A binder for this site on the DUF5615 domain-containing protein from Alphaproteobacteria faces a mixed chemical problem. Acidic side chains, exposed backbone and small nonpolar patches lie side by side, mostly on loops, and covering them means replacing their interactions with water. All structures and binding effects described here come from computation, and none has been measured at the bench.

Target sequence: MRFLIDECLSPSLVGLAHQNGHDASHVGHLGLGRTPDHLLMPVIIGGDYSFVTNNRRDFLRLYRSVNLHAGLLIILPAAVRAEQLTLFGRAIDAIAAHGGDLTCELLEVDATGAVSISPFPPMPQP

Starting binder sequence: SRAVAEARRERLRRLFDRAIYVARKYPDLQAKFKAILADATRLVAENPDDPERILEILDEYMEKLKEVRRELEAAM

The predicted pose of the binder on its target:
């Protein structure tokens, strides 16, 4: 997969993704630090990134209007670097068990390290 | 396992249904999604008692979905 790690998360998550055979970049390393969230969306979607953030509220709102995407991953807010590495590791393991793909899905990791994966946004239905 | 194969089959169908809907204004791309789904459905039906073969088929056709999805994103 191709991960993009949000600015507020540790750049160390890039190394963890690489160790697990994934591509990854950090928003700060792309020179996109301090970019408003809504202006990141074209970069995320155009680059076919699976986006990793701790800002659940803002990114669920932004992804609600995105019908096709490569996945949104939410890590527990207020996690320190060591916790971020543990939680992202759990997410990577869950993705492998899920089939190695998060197309049009939301992954969330809770404080216990439990991972949920669900469709997002909801499919428009009659 | 059979349960895993069934869950991934349902997931693939759901993702194709979404892609077909989103591609509604792009008839050539919508037709590609429909054709790929029809092929996957036929191949899975030809292997009813082989969950490992079904998983291989589903993985291959997930890659095809992602290829056409990238074409659609470039067109939008």

The 76-residue minibinder meets the target with helices 1 and 3. Each round edits the best design so far and is judged against it, and edits carry forward only where stated.

Round 1. In helix 1, binder Arg11 forms salt bridges with target Asp101 and Glu105 and hydrogen-bonds to His98. What does R11D do?

Result: The variant is a far poorer predicted binder, with no reliable placement on the target. Aspartate probably turns attraction to the acidic pair into repulsion.

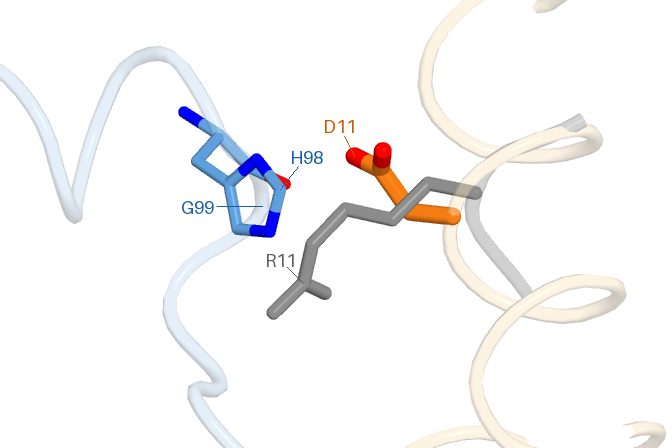
R11D near target His98 and Gly99, binders superposed, with the old side chain gray, the new one orange and target residues blue. Throughout, dashed lines are the polar contacts of just the one model drawn; a bond that most other predictions lack is treated as absent in the text.

Round 2. A turn away, binder Arg8 hydrogen-bonds to the backbone of target Ala97. How does R8T fare?

Result: This is a much poorer predicted binder, and its docking is uncertain. Threonine is probably too short to reach that backbone, and it also favors helices less.

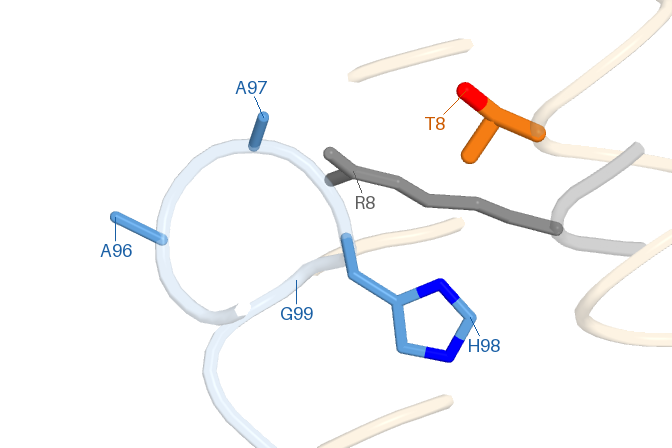
R8T beside target Ala97, His98 and Gly99.

Round 3. Binder Asp17, in helix 1, only grazes target Met123. What follows from D17P?

Result: The edit gives a far poorer predicted binder with no dependable pose. Proline lacks the backbone hydrogen a helix needs, so it likely distorts this contact-bearing helix.

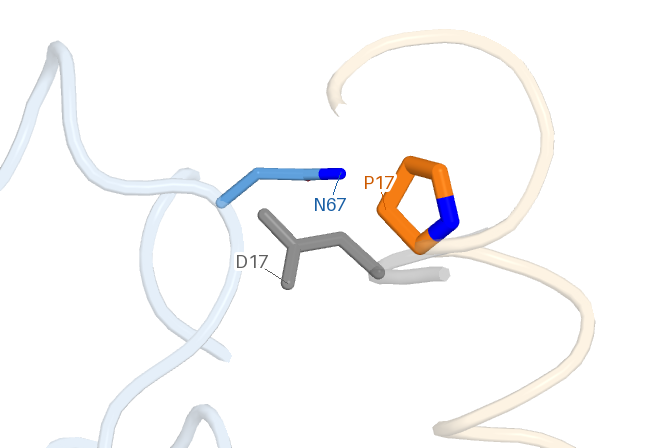
D17P near target Asn67, binders superposed.

Round 4. In helix 3, binder Leu72 rests against target Leu68. What happens with L72V?

Result: The design is a much poorer predicted binder and cannot be placed reliably. Shorter, beta-branched valine may lose reach or weaken the helix.

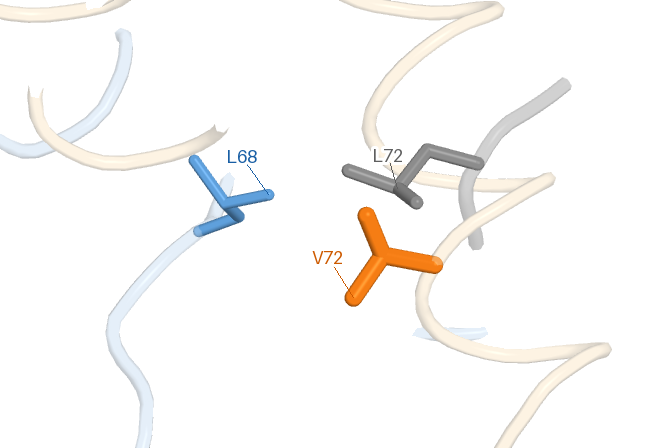
L72V beside target Leu68.

Round 5. Binder Arg18, in helix 1, lies against target Leu68, Cys104 and Met123 and hydrogen-bonds to the Pro121 backbone. How does R18S compare?

Result: It is a poorer predicted binder. Serine keeps the backbone bond, but the binder shifts and its Arg14 loses a salt bridge to target Glu105. Arginine's long chain probably helps seat the helix.

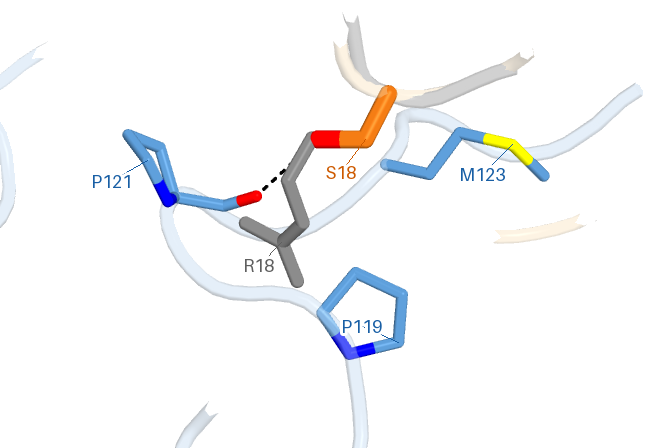
R18S near target Pro119, Pro121 and Met123, binders superposed.

Round 6. Besides pairing with the two acids, binder Arg11 leans on target His98. What does R11W bring?

Result: A far poorer predicted binder emerges, without a trustworthy pose. Taken with R11D, this suggests the position needs arginine's charge and hydrogen bonding, which bulk cannot replace.

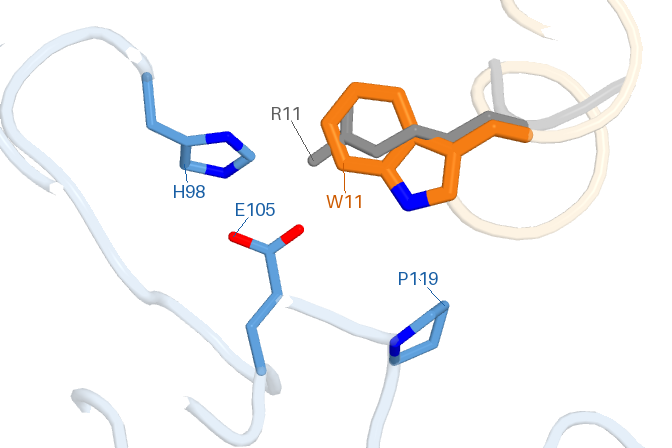
R11W near target His98, Glu105 and Pro119, binders superposed.

Round 7. Binder Arg53, in helix 3, has no lasting contact with the target. What is the effect of R53K?

Result: Predicted binding is about the same. Lysine also stays off the interface, and it preserves the charge.

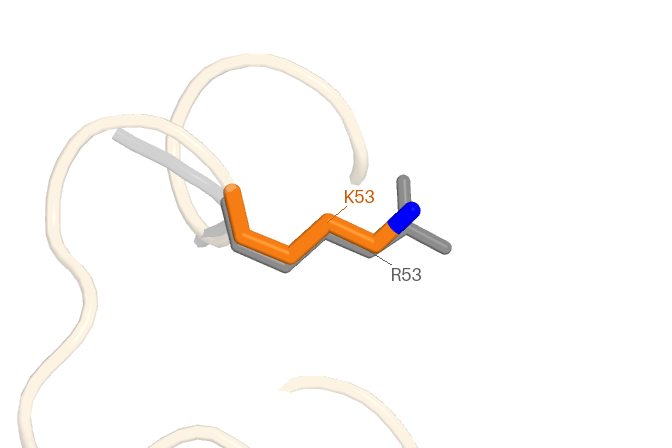
R53K, with no target residue near enough to draw.

Round 8. Binder Tyr61, also in helix 3, likewise lacks a steady target partner. How does Y61H fare?

Result: The variant is a better predicted binder, and Y61H carries forward. Histidine finds no partner either, although binder Arg70 now settles against target Asp48. The contacts do not clearly explain the gain.

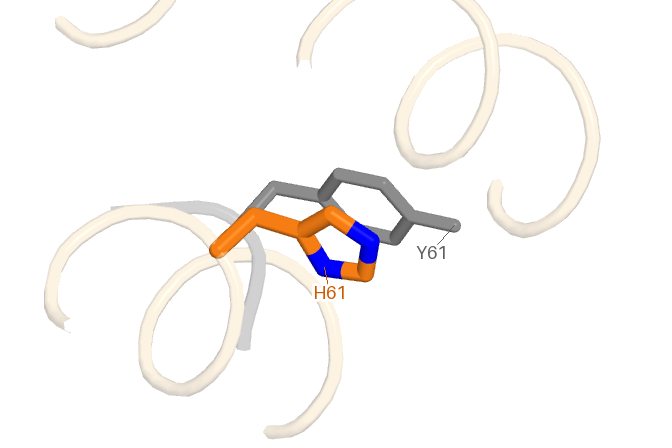
Y61H, with no target residue near enough to draw.

Round 9. Binder Glu73, in helix 3, touches target Ile45 and, in the starting design, sits near target Asp48. What does E73I do?

Result: It yields a far better predicted binder and is kept. Isoleucine also touches target Ile45, while binder Arg69 gains a hydrogen bond to target Thr103 and binder Arg18 leaves target Leu68. A nonpolar side chain probably suits Ile45 better and avoids repulsion from Asp48.

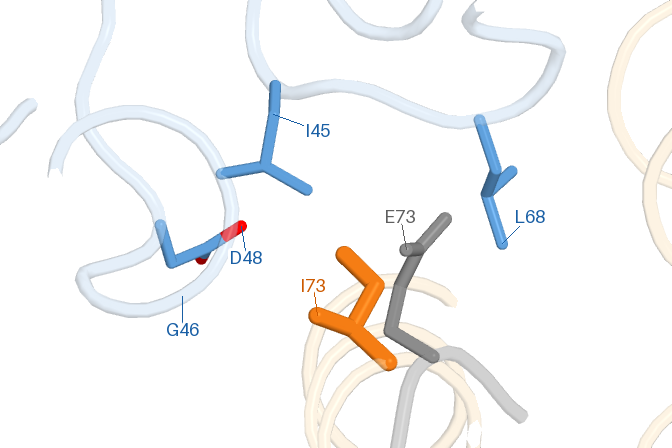
E73I among target Ile45, Gly46, Asp48 and Leu68.

Round 10. Binder Arg69, in helix 3, forms a salt bridge with target Asp48, hydrogen-bonds to Thr103 and touches Leu68 and Ala70. What follows from R69I?

Result: This design is a far poorer predicted binder, with no reliable pose. The likely cause is that isoleucine can supply neither polar interaction.

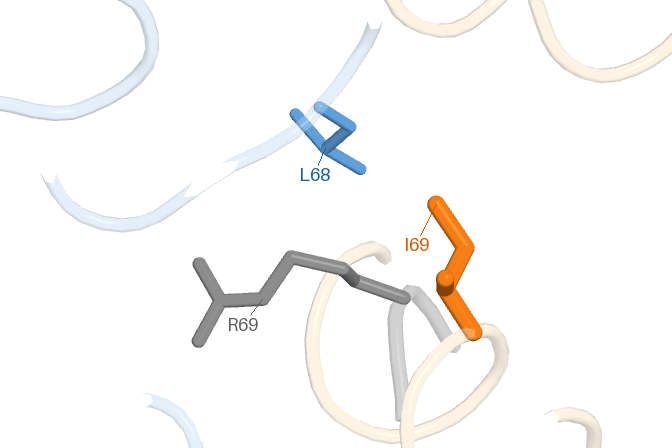
R69I near target Leu68, binders superposed.

Round 11. Binder Arg14 meets target Glu105 and Pro119, binder Arg18 bonds to the backbone of target Asn67 and Pro121, and binder Arg69 pairs with target Asp48. What do R14Y, R18S and R69T do together?

Result: They make a much poorer predicted binder whose placement is uncertain. Removing arginines from both helices plausibly costs too many interactions, but no single edit can be assigned the loss.

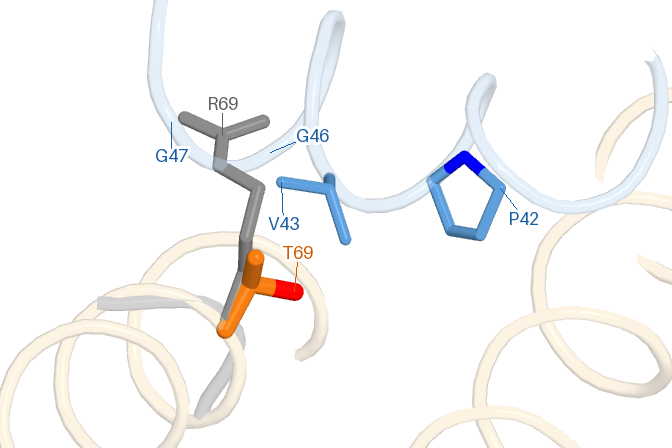
R69T near target Pro42, Val43, Gly46 and Gly47, binders superposed.

Round 12. Binder Arg9 in helix 1 and Asp59 in helix 3 have no steady target partners, while binder Leu65 brushes target Thr103. How do R9I, D59K and L65H fare together?

Result: The combination is a better predicted binder, and all three edits are kept. His65 lightly touches target Leu68 and Thr103. Binder Lys66 loses its salt bridge to target Asp101, and binder Arg70 nears the like-charged target Arg2. These changes do not explain the gain, and no one edit can be credited.

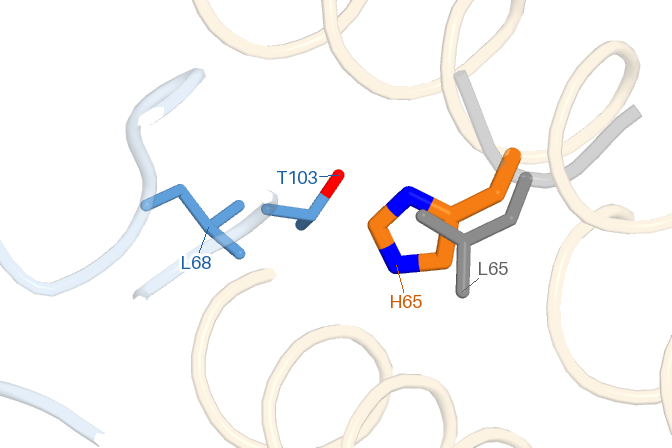
L65H beside target Leu68 and Thr103.

Round 13. Binder Arg14, in helix 1, holds a salt bridge to target Glu105. What happens with R14K?

Result: Predicted binding is essentially unchanged. Lysine makes no lasting contact, so this bridge seems dispensable, perhaps because binder Arg11 still pairs with the same glutamate.

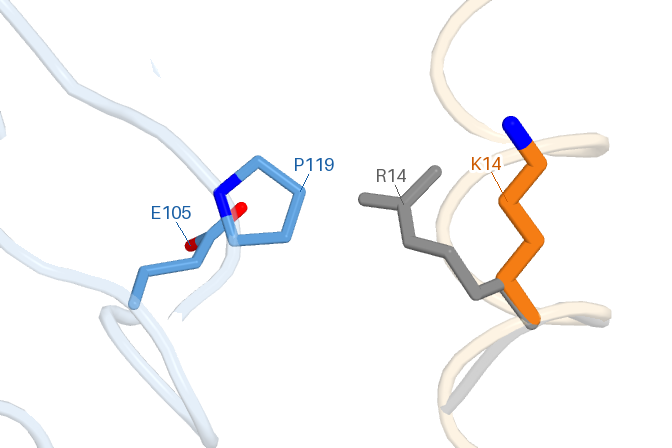
R14K near target Glu105 and Pro119.

Round 14. Binder Val22, in helix 1, sits against target Asn67 and Leu68. How does V22M compare?

Result: It is a comparable predicted binder. Methionine touches the same residues, and added contacts from binder Arg14 and Leu72 bring no clear benefit. The position appears to accept either nonpolar side chain.

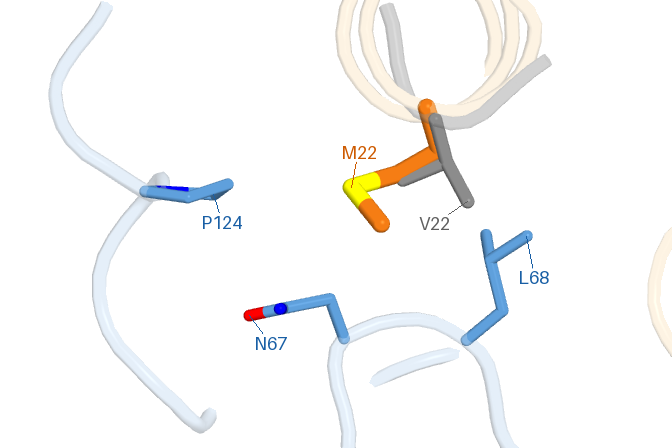
V22M beside target Asn67, Leu68 and Pro124.

Round 15. Binder Arg69 still engages target Asp48, Leu68 and Thr103. With the round 12 edits in place, what does R69I do?

Result: The variant is a poorer predicted binder. Isoleucine keeps the contact with target Leu68 but loses the salt bridge and hydrogen bond, which likely explains the drop. The penalty is milder than in round 10, suggesting that an edit's cost depends on the surrounding sequence.

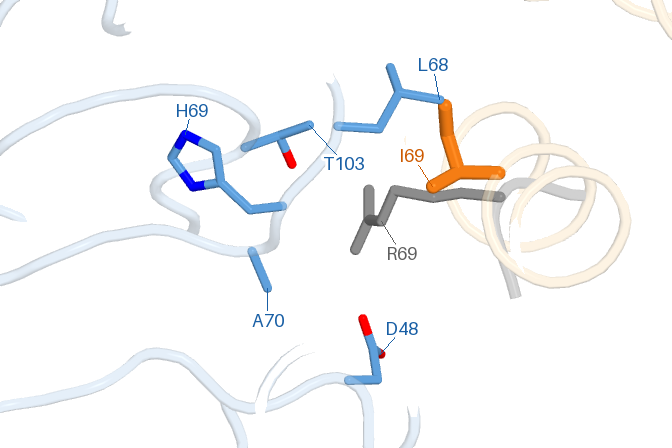
R69I among target Asp48, Leu68, Ala70 and Thr103.

Round 16. Binder Tyr21, in helix 1, lies along target Met123, Pro124 and Pro126 and hydrogen-bonds to the Gln125 backbone. What follows from Y21L?

Result: Predicted binding stays about level. Leucine retains only the contact with target Pro124, so the other contacts with the target's tail may contribute little.

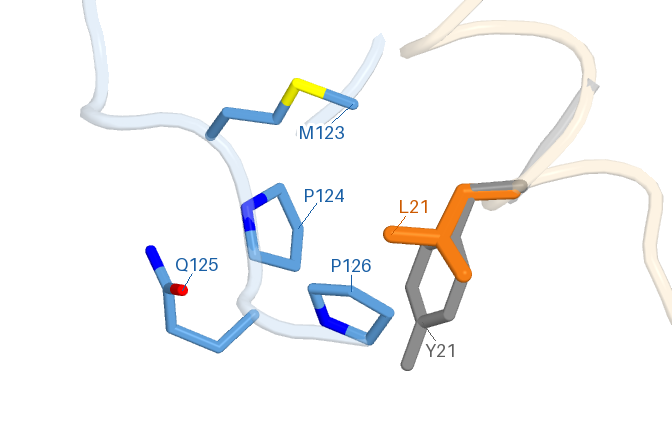
Y21L beside target Met123, Pro124, Gln125 and Pro126.

Round 17. With binder Tyr21 against that same tail, how does Y21W fare?

Result: The design is neither a better nor a poorer predicted binder. Tryptophan touches target Met123 and Pro124 without the hydrogen bond. As with leucine, a sizeable nonpolar surface seems sufficient.

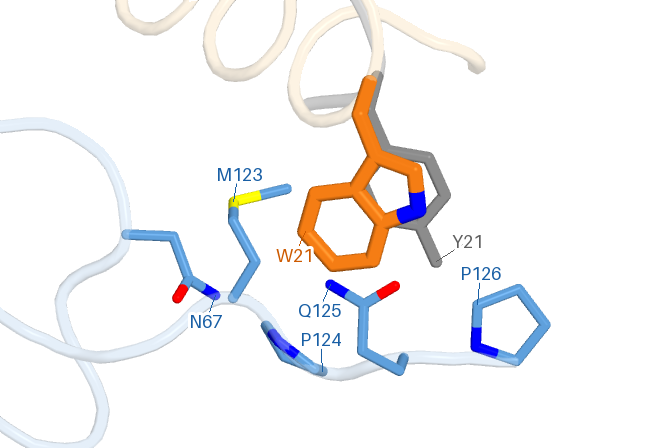
Y21W near target Asn67, Met123, Pro124 and Pro126.

The best design overall comes from round 12. It carries R9I, D59K, Y61H, L65H and E73I and is a far better predicted binder than the start.

Final binder sequence: SRAVAEARIERLRRLFDRAIYVARKYPDLQAKFKAILADATRLVAENPDDPERILEILKEHMEKHKEVRRELIAAM

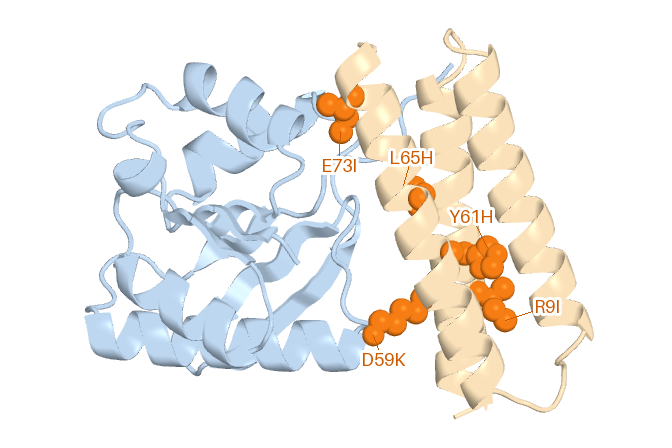
The final complex, with the target pale blue, the binder pale orange and side chains that differ from the start as orange spheres.

The predictions favor a binder that reaches this target's acids and exposed backbone with arginines. On helix 1, Arg11 pairs with target Asp101 and Glu105, Arg8 bonds to the backbone of target Ala97 and His98, and Arg18 bonds to that of target Asn67 and Pro121. On helix 3, Arg69 engages target Asp48 and Thr103. Nearby, the models prefer nonpolar isoleucine to glutamate at binder position 73, against target Ile45, and leucine to valine at position 72.

Binder position 14 tolerates lysine, 21 leucine or tryptophan, and 22 methionine. Binder His61 and the combination of Ile9, Lys59 and His65 are favored for reasons the contacts leave open. The predictions argue against replacing the four key arginines, placing an acid near target Asp48, Asp101 or Glu105, and putting proline within helix 1.